Nanobody design against an archaeal winged helix-turn-helix regulator

The target is a winged helix-turn-helix transcriptional regulator from a Candidatus Bathyarchaeota archaeon.

Target sequence: MKLNDEDLKFAQKLRTFNEPLTLDEISERIGRSKTEVEKRMSRLVKADVVKVFIRQNDKGKLVAKYVIL

Starting nanobody, numbered sequentially along the chain: QVQLQESGGGLVQPGGSLRLSCAASGSDISLSVLGWYRQAPGKQREPVAISLTASNTSYAEPVKGRFTISRDNAQNKVYLQMNSLKPEDTAVYYCWLLPPNSTDESWGQGTQVTVSS

Here is the predicted structure of the unmutated complex.
């Protein structure tokens, strides 16, 4: 899958983070809406350039976290 | 909230195969972590197969090489191909989904798989 310029800009911002983050955390750090972050992340995941982790939060609930490869 | 519905369970002889299907509705699954869990009578529910992405999957040790998880994002479905079935695979199998922006895991109602002579 080929990424467009906006996808690549989003990926470059992700590379500045040194840890896996939830989509909400990513939205907050880069100042973009949750909907926009979901759209871009979906494209990066389909392009196999993002690693996904399952983690537990403080309440023992599972969350998905994302990091650029 | 994503709703999940399993199908494809049944009674099969040892060495046989089954293909479980799970239809998701209420949301696009392409960013979700997807999986299959199972629960045998008197045992705790355990993970069987997890799809972190379409190309990144993992399996419980007892099913490696025999079971394959796959997804069809266009049809919003996830599958479990079960080959070389054994009596110890007998359980209720649950489709599971972890959405990308919530802690609200979704579970199907379960489909019974029985491996018996």
């Amino acid at each position: 899958m080929k990424l467009n310029d906006e996808d690549l800009k989003f990926a470059q911002k992700l590379r500045t983070f040194n840890e896996p983050l939830t989509l909400d955390e990513i939205s907050e750090r880069i100042g973009r809406s949750k909907t926009e972050v979901e759209k871009r992340m979906s494209r990066l995941v389909k392009a196999d350039v993002v690693k996904v982790f399952i983690r537990q939060n403080d309440k023992g609930k599972l969350v998905a976290k994302y990091v650029i490869l | 909230q994503v709703q999940l519905q399993e199908s494809g369970g049944g009674l099969v002889q040892p060495g046989g195969s089954l293909r479980l299907s799970c239809a998701a509705s209420g949301s696009d699954i392409s960013l979700s972590v997807l999986g299959w869990y199972r629960q045998a009578p008197g045992k705790q529910r355990e993970p069987v197969a997890i799809s972190l992405t379409a190309s990144n999957t993992s399996y419980a040790e007892p099913v490696k090489g025999r079971f394959t998880i796959s997804r069809d994002n266009a049809q919003n479905k996830v599958y479990l191909q079960m080959n070389s079935l054994k009596p110890e695979d007998t359980a209720v199998y649950y489709c599971w989904l972890l959405p990308p922006n919530s802690t609200d895991e979704s579970w199907g109602q379960g489909t019974q798989v029985t491996v018996s002579s």

Nothing here has been measured in an assay: all structures and effects on binding are computed predictions.

1. The substitution p.Leu52Pro, in CDR2, is predicted to be deleterious. The binder's Leu52 rests against Ile54 on a target strand, whereas the proline variant cannot be placed reliably on the target. Proline restricts the backbone and removes an amide hydrogen, which may distort this part of CDR2. The starting sequence remains the working design.

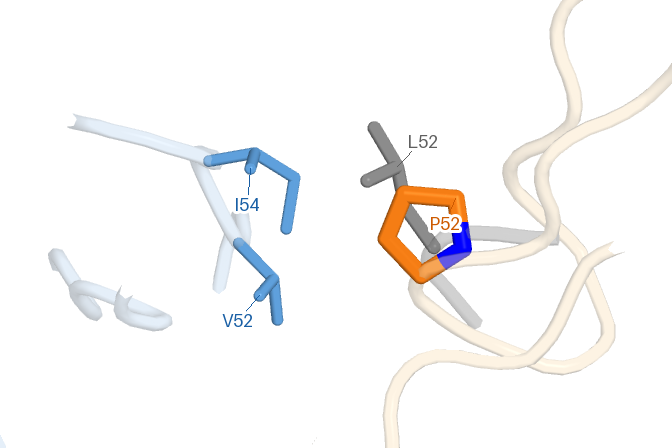
The site of p.Leu52Pro, with the old side chain in gray, the new one in orange, and target Val52 and Ile54 in blue. These views use one predicted model apiece and draw its polar contacts as dashes; the discussion ignores those that don't recur across predictions.

2. With p.Leu98Phe, in CDR3, the nanobody is predicted to bind worse. Leu98 sits on a nonpolar stretch of target strand formed by Leu62, Val63 and Ala64. Phenylalanine yields no dependable model of the complex, perhaps because a rigid ring fits this surface less well than a smaller aliphatic chain. Leucine stays.

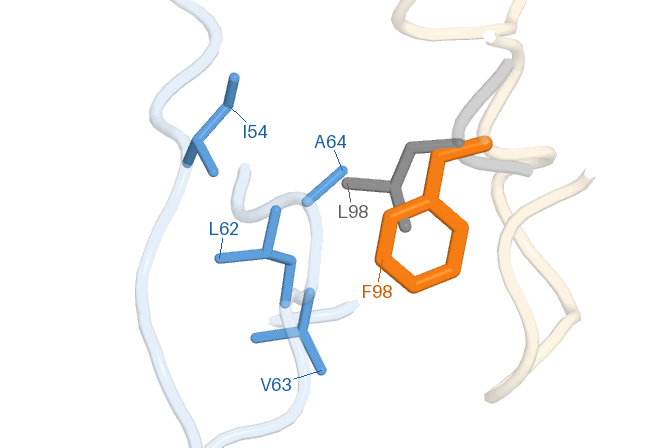
The p.Leu98Phe variant laid onto the earlier design's pose, beside target Ile54, Leu62, Val63 and Ala64.

3. In CDR2, p.Leu52Ser is predicted to be neutral. Leucine's contact with target Ile54 gives way to a serine contact with target Val52. A large hydrophobic side chain therefore seems dispensable here, but serine offers no advantage and is not carried forward.

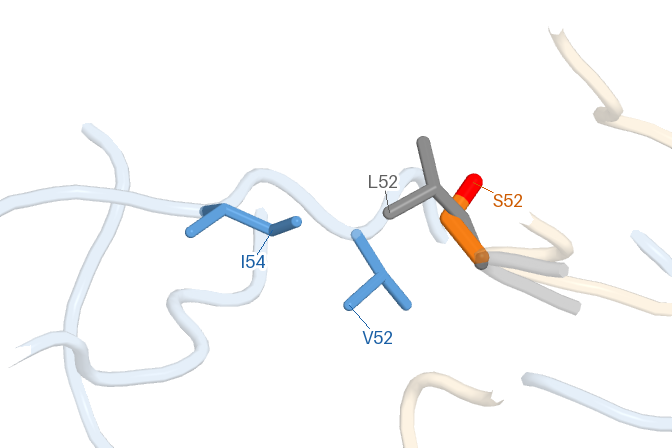
The site of p.Leu52Ser with target Val52 and Ile54.

4. The predicted effect of p.Asn101His, in CDR3, is strongly positive. Asparagine hydrogen-bonds to target Glu38. Histidine keeps that bond, adds one to Asp24, and lies against the target's helical residues Leu23, Asp24, Lys34 and Glu38. Its ring offers a flat surface and two nitrogens, which plausibly suits a site flanked by carboxylates. Elsewhere, binder Leu98 reaches target Ile54 and binder Asp104 meets target Lys61, while binder Thr103 leaves target Lys61 and Val63. His101 enters the working design.

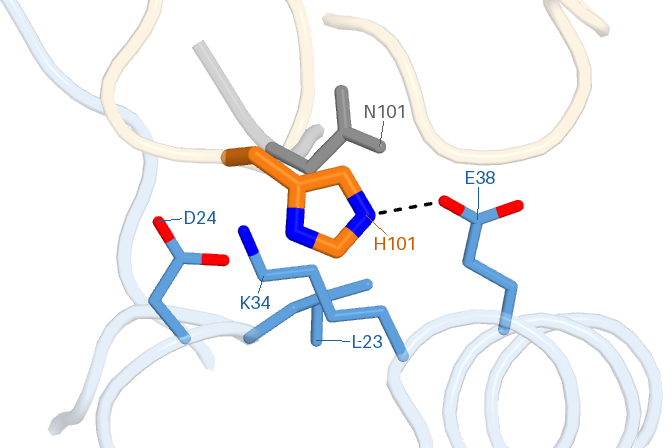
The site of p.Asn101His among target Leu23, Asp24, Lys34 and Glu38.

5. Further along CDR3, p.Glu105Gly is predicted to be strongly deleterious. Glu105 only grazes target Leu62, yet the glycine variant finds no convincing binding position. So slight a contact does not explain the result; lost charge or a more flexible loop might. The working design keeps Glu105.

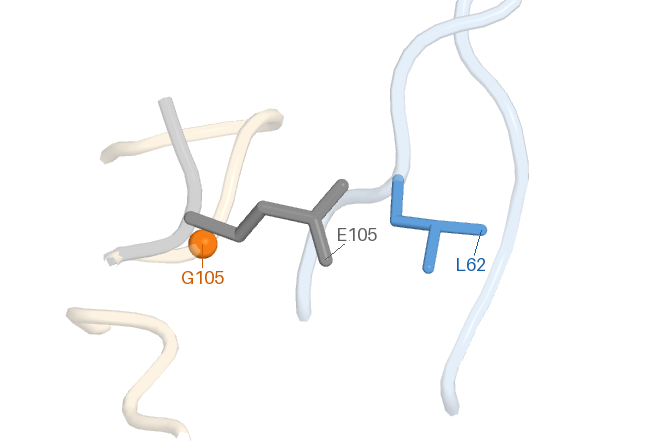
The p.Glu105Gly variant laid onto the earlier design's pose, near target Leu62.

6. The CDR1 variant p.Leu31Phe is predicted to bind much worse. Leu31 nestles against Glu38, Met41, Ser42 and Val45 on a target helix, and its backbone hydrogen-bonds to target Tyr66. With phenylalanine the placement of the binder becomes uncertain, suggesting that this closely surrounded site needs leucine's shape as well as its hydrophobicity. The substitution is dropped.

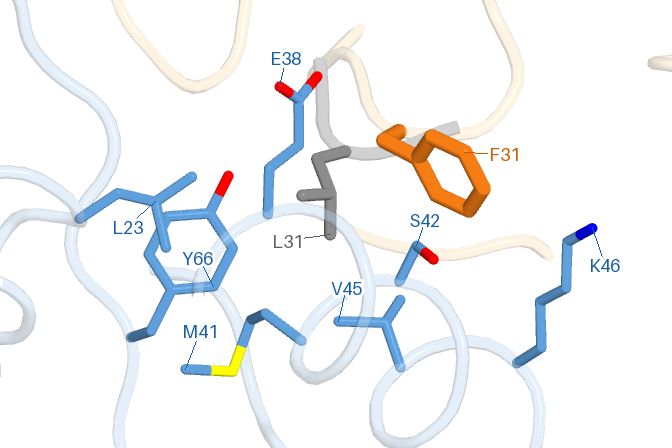
The site of p.Leu31Phe, with target residues including Glu38, Met41, Ser42, Val45 and Tyr66.

7. Also in CDR1, p.Ser30Ile is predicted to be beneficial. In the working design serine merely brushes target Ser42 and Lys46, and isoleucine settles against both, probably because its longer nonpolar chain covers more of the helix surface. Binder Thr103 regains target Lys61, although His101 loses its contacts with target Leu23 and Lys34 and its hydrogen bond to Asp24. Ile30 is carried forward.

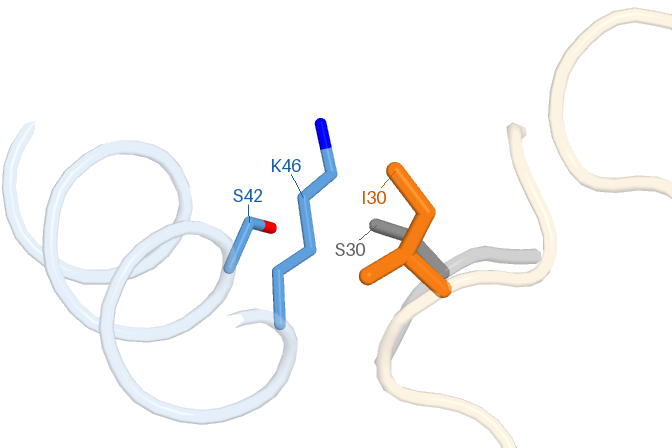
The site of p.Ser30Ile beside target Ser42 and Lys46.

8. For p.Leu52Ile, in CDR2, the predicted effect is strongly negative. Leu52 now touches both Val52 and Ile54 of the target, but its isomer gives no trustworthy bound arrangement. Since serine was tolerated in round 3, the trouble may be isoleucine's branch next to the backbone, which, like proline's ring, limits local conformation. Leu52 is retained.

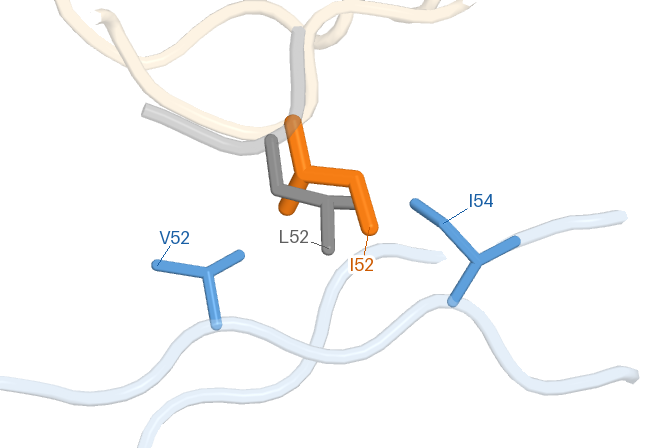
The site of p.Leu52Ile with target Val52 and Ile54.

9. The substitution p.Val33Ile, in CDR1, is predicted to be strongly deleterious. Valine contacts target Ile54, and isoleucine extends to target Val52 and Ala64 as well. However, binder Leu98 loses its hold on Ile54 and Ala64. The extra methyl group may crowd this neighbour, so that a local gain in contacts comes at the expense of the overall fit. Val33 stays.

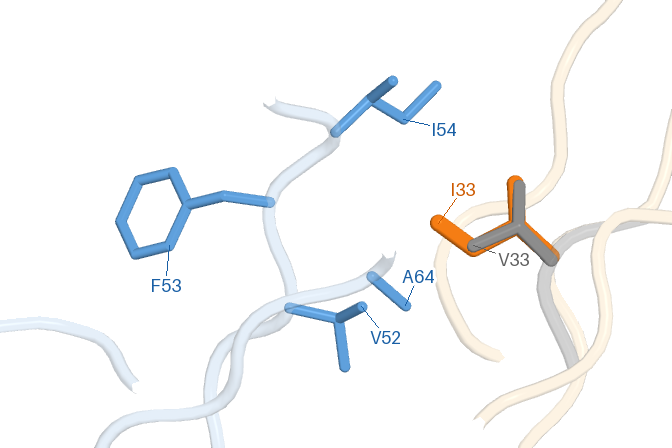
The site of p.Val33Ile with target Val52, Phe53, Ile54 and Ala64.

10. With p.Asn56Gln, in CDR2, the nanobody is predicted to bind better. Asparagine scarcely reaches target Lys51, whereas glutamine lies along it and hydrogen-bonds to the backbone of target Val52. The added methylene apparently brings the amide within range of the strand. Binder Ile30 also gains target Val45, and His101 recovers target Leu23 and the bond to Asp24, while Leu98 parts from target Ile54. Gln56 joins the working design.

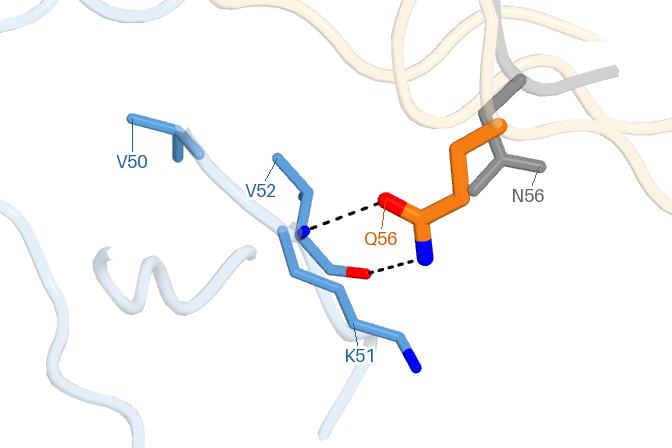
The site of p.Asn56Gln alongside target Val50, Lys51 and Val52.

11. The CDR2 substitution p.Ser58Glu is predicted to be neutral. Neither side chain makes lasting contact with the target, which probably explains why the added charge matters little. Binder Thr53 picks up target Val45 and binder Ile30 loses target Ser42. The working design is unchanged.

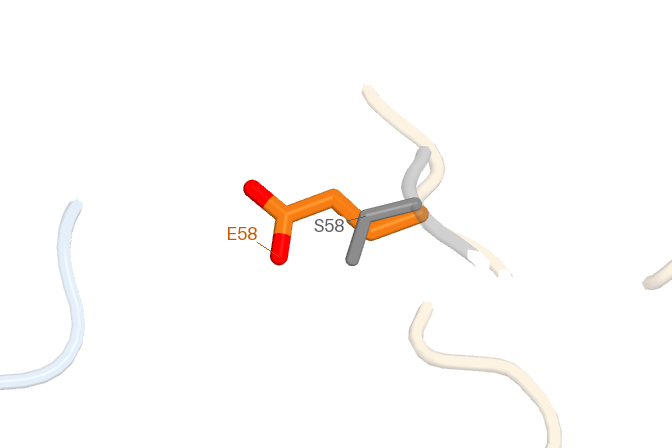
The site of p.Ser58Glu, with no target residue close enough to be drawn.

12. The reversion p.Ile30Ser, in CDR1, has a negative predicted effect. Isoleucine spans target Ser42, Val45 and Lys46, while serine manages only a glancing touch on Ser42. Binder Leu98 also loses target Ala64, though Thr53 gains target Val45. This agrees with round 7 and supports the value of nonpolar cover on this helix. Ile30 is kept.

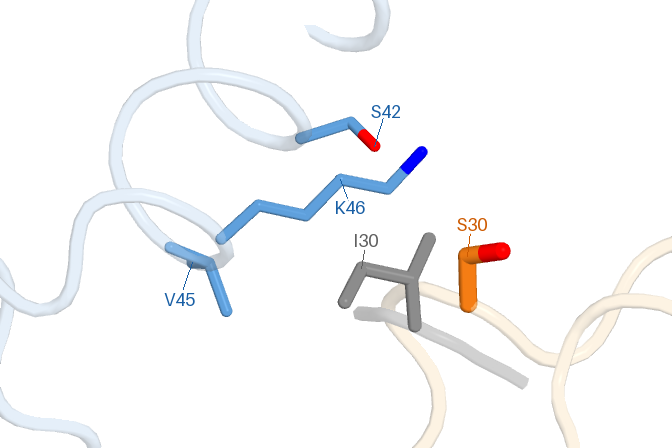
The site of p.Ile30Ser with target Ser42, Val45 and Lys46.

13. At the same position, p.Ile30Phe is predicted to bind much worse. The ring still meets target Ser42 and Lys46 but misses Val45. As in round 12, binder Thr53 gains target Val45 and Leu98 loses target Ala64. These contacts do not explain why phenylalanine fares worse than serine, though an awkward fit of the broad ring is possible. Isoleucine remains.

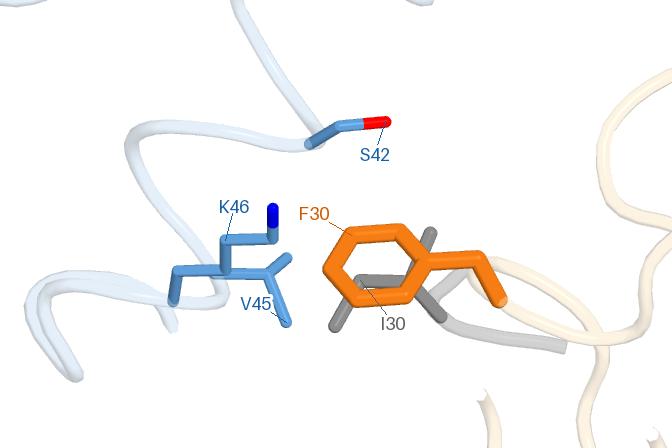
The site of p.Ile30Phe with target Ser42, Val45 and Lys46.

14. In CDR1, p.Asp28Pro is predicted to be neutral. Neither residue engages the target consistently, and contacts elsewhere hold. The loop seems to tolerate both a stiffer backbone and the loss of a charge at this point. The substitution is not adopted.

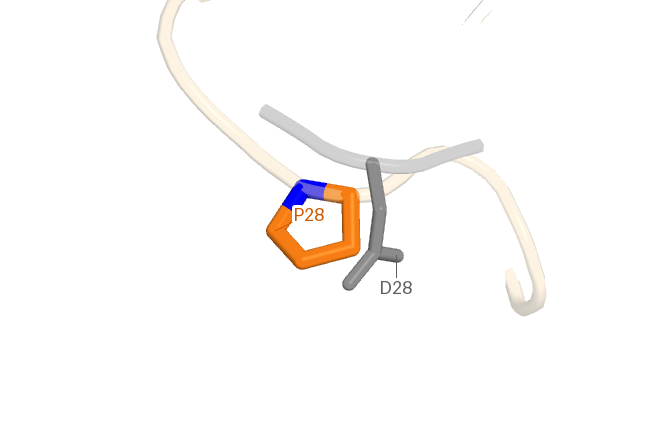
The site of p.Asp28Pro, with no target residue near enough to be shown.

15. The predicted effect of p.Leu31Pro, in CDR1, is strongly negative. Leucine contacts target Glu38, Met41, Ser42 and Val45, with a backbone hydrogen bond to Tyr66, and no reliable complex emerges when proline replaces it. Proline probably cannot fill the same space and may disturb the backbone geometry behind that bond. Leu31 stays.

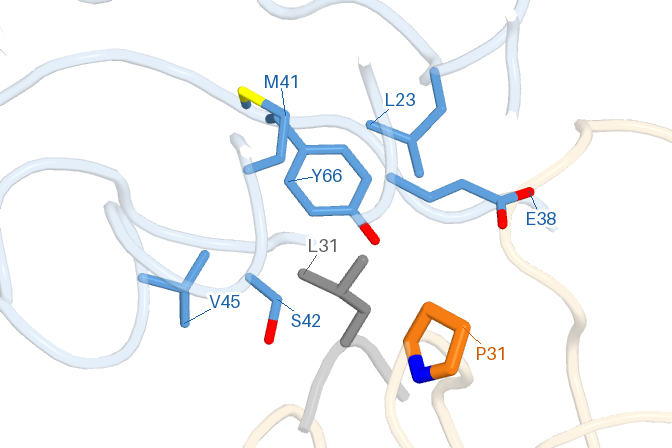
The site of p.Leu31Pro among target Leu23, Glu38, Met41, Ser42, Val45 and Tyr66.

16. The CDR3 charge reversal p.Glu105Arg is predicted to be strongly deleterious. Glutamate's faint contact with target Leu62 disappears, and arginine finds no stable partner on the target. Binder Asp104 gains a salt bridge to target Lys61 and Thr53 gains target Val45, but Ile30 loses Val45 and Leu98 loses target Ala64. Together with round 5, this suggests that Glu105 acts indirectly, through its charge or the shape of the loop. It is retained.

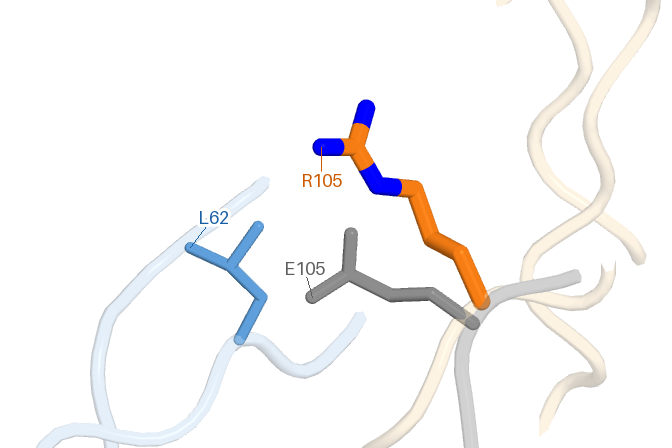
The site of p.Glu105Arg near target Leu62.

17. With p.Leu52Trp, in CDR2, the nanobody is predicted to bind much worse. Tryptophan keeps leucine's contact with target Ile54 but loses target Val52, and the hydrogen bond from binder Gln56 moves from the backbone of target Val52 to that of Val50. Target Val45 passes from binder Ile30 to Thr53, and binder Trp96 meets target Ile54. The bulky indole appears to shift the binder along the strand. The working design keeps leucine.

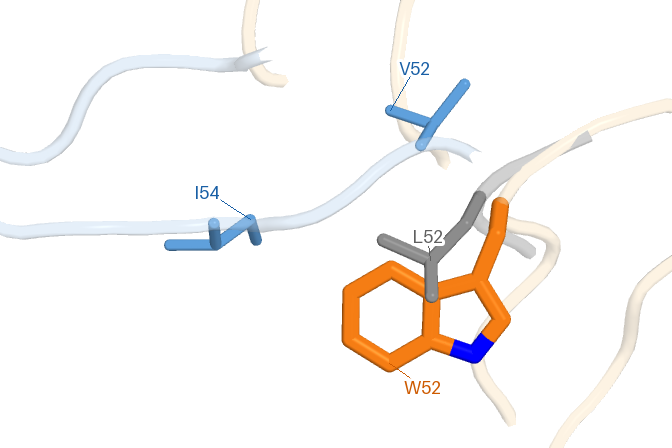
The site of p.Leu52Trp with target Val52 and Ile54.

18. For p.Thr53Tyr, in CDR2, the predicted effect is strongly negative. Threonine sits against target Val52, while the tyrosine variant has no well-defined position on the target. There is probably too little room for a phenol ring where the target's helix and strand meet. Thr53 stays.

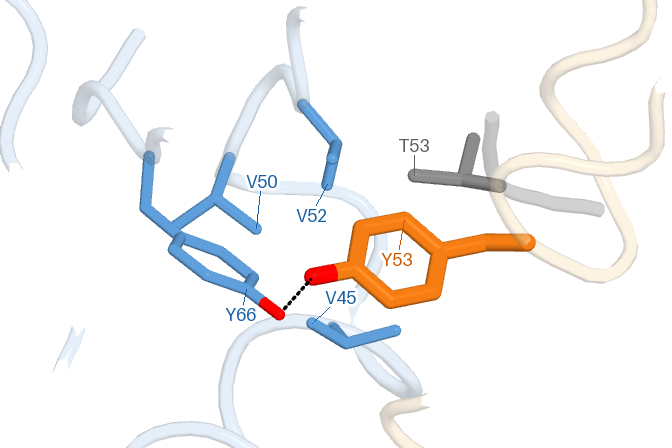
The site of p.Thr53Tyr among target Val45, Val50, Val52 and Tyr66.

The best design overall is the working design reached in round 10, p.Ser30Ile/p.Asn56Gln/p.Asn101His. It is predicted to bind far better than the starting nanobody, and its interface is modelled with confidence.

Final sequence: QVQLQESGGGLVQPGGSLRLSCAASGSDIILSVLGWYRQAPGKQREPVAISLTASQTSYAEPVKGRFTISRDNAQNKVYLQMNSLKPEDTAVYYCWLLPPHSTDESWGQGTQVTVSS

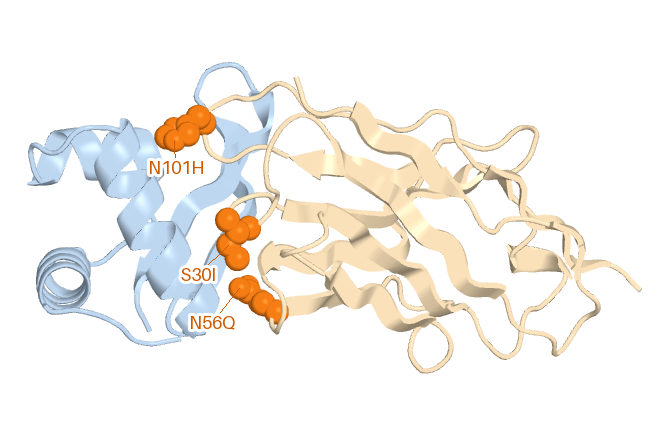
The whole final complex, with the target in pale blue, the binder in pale orange, and the side chains from p.Ser30Ile/p.Asn56Gln/p.Asn101His as orange spheres.

The predictions favor a binder that covers this target's helices and strands with medium-sized aliphatic side chains and adds polar groups of suitable reach. The largest predicted gain comes from histidine at binder position 101, which bridges target Asp24 and Glu38 while the adjacent Pro100 rests on target Leu23. Along the target helix from Glu38 to Lys46, the preferred binder residues are Ile30 and Leu31, with the backbone of Leu31 bonded to target Tyr66.

On the strands, the modelled interface uses binder Val33, Leu52 and Thr53 to cover target Val52 and Ile54, and binder Leu98 to cover target Leu62 to Ala64. Glutamine is favored over asparagine at binder position 56, where it reaches the strand backbone. Binder Ser55 bonds to target Asp48 and binder Thr103 touches target Lys61, although these positions, like Pro100, are untested.

The predictions argue against aromatic residues at binder positions 30, 31, 52, 53 and 98, proline at 31 and 52, and even the modest change to isoleucine at 33 and 52. They also favor keeping Glu105 despite its minimal contact. Serine at 52, proline at 28 and glutamate at 58 are each tolerated without predicted gain. At the nonpolar contacts, a matching shape appears to count for more than added bulk.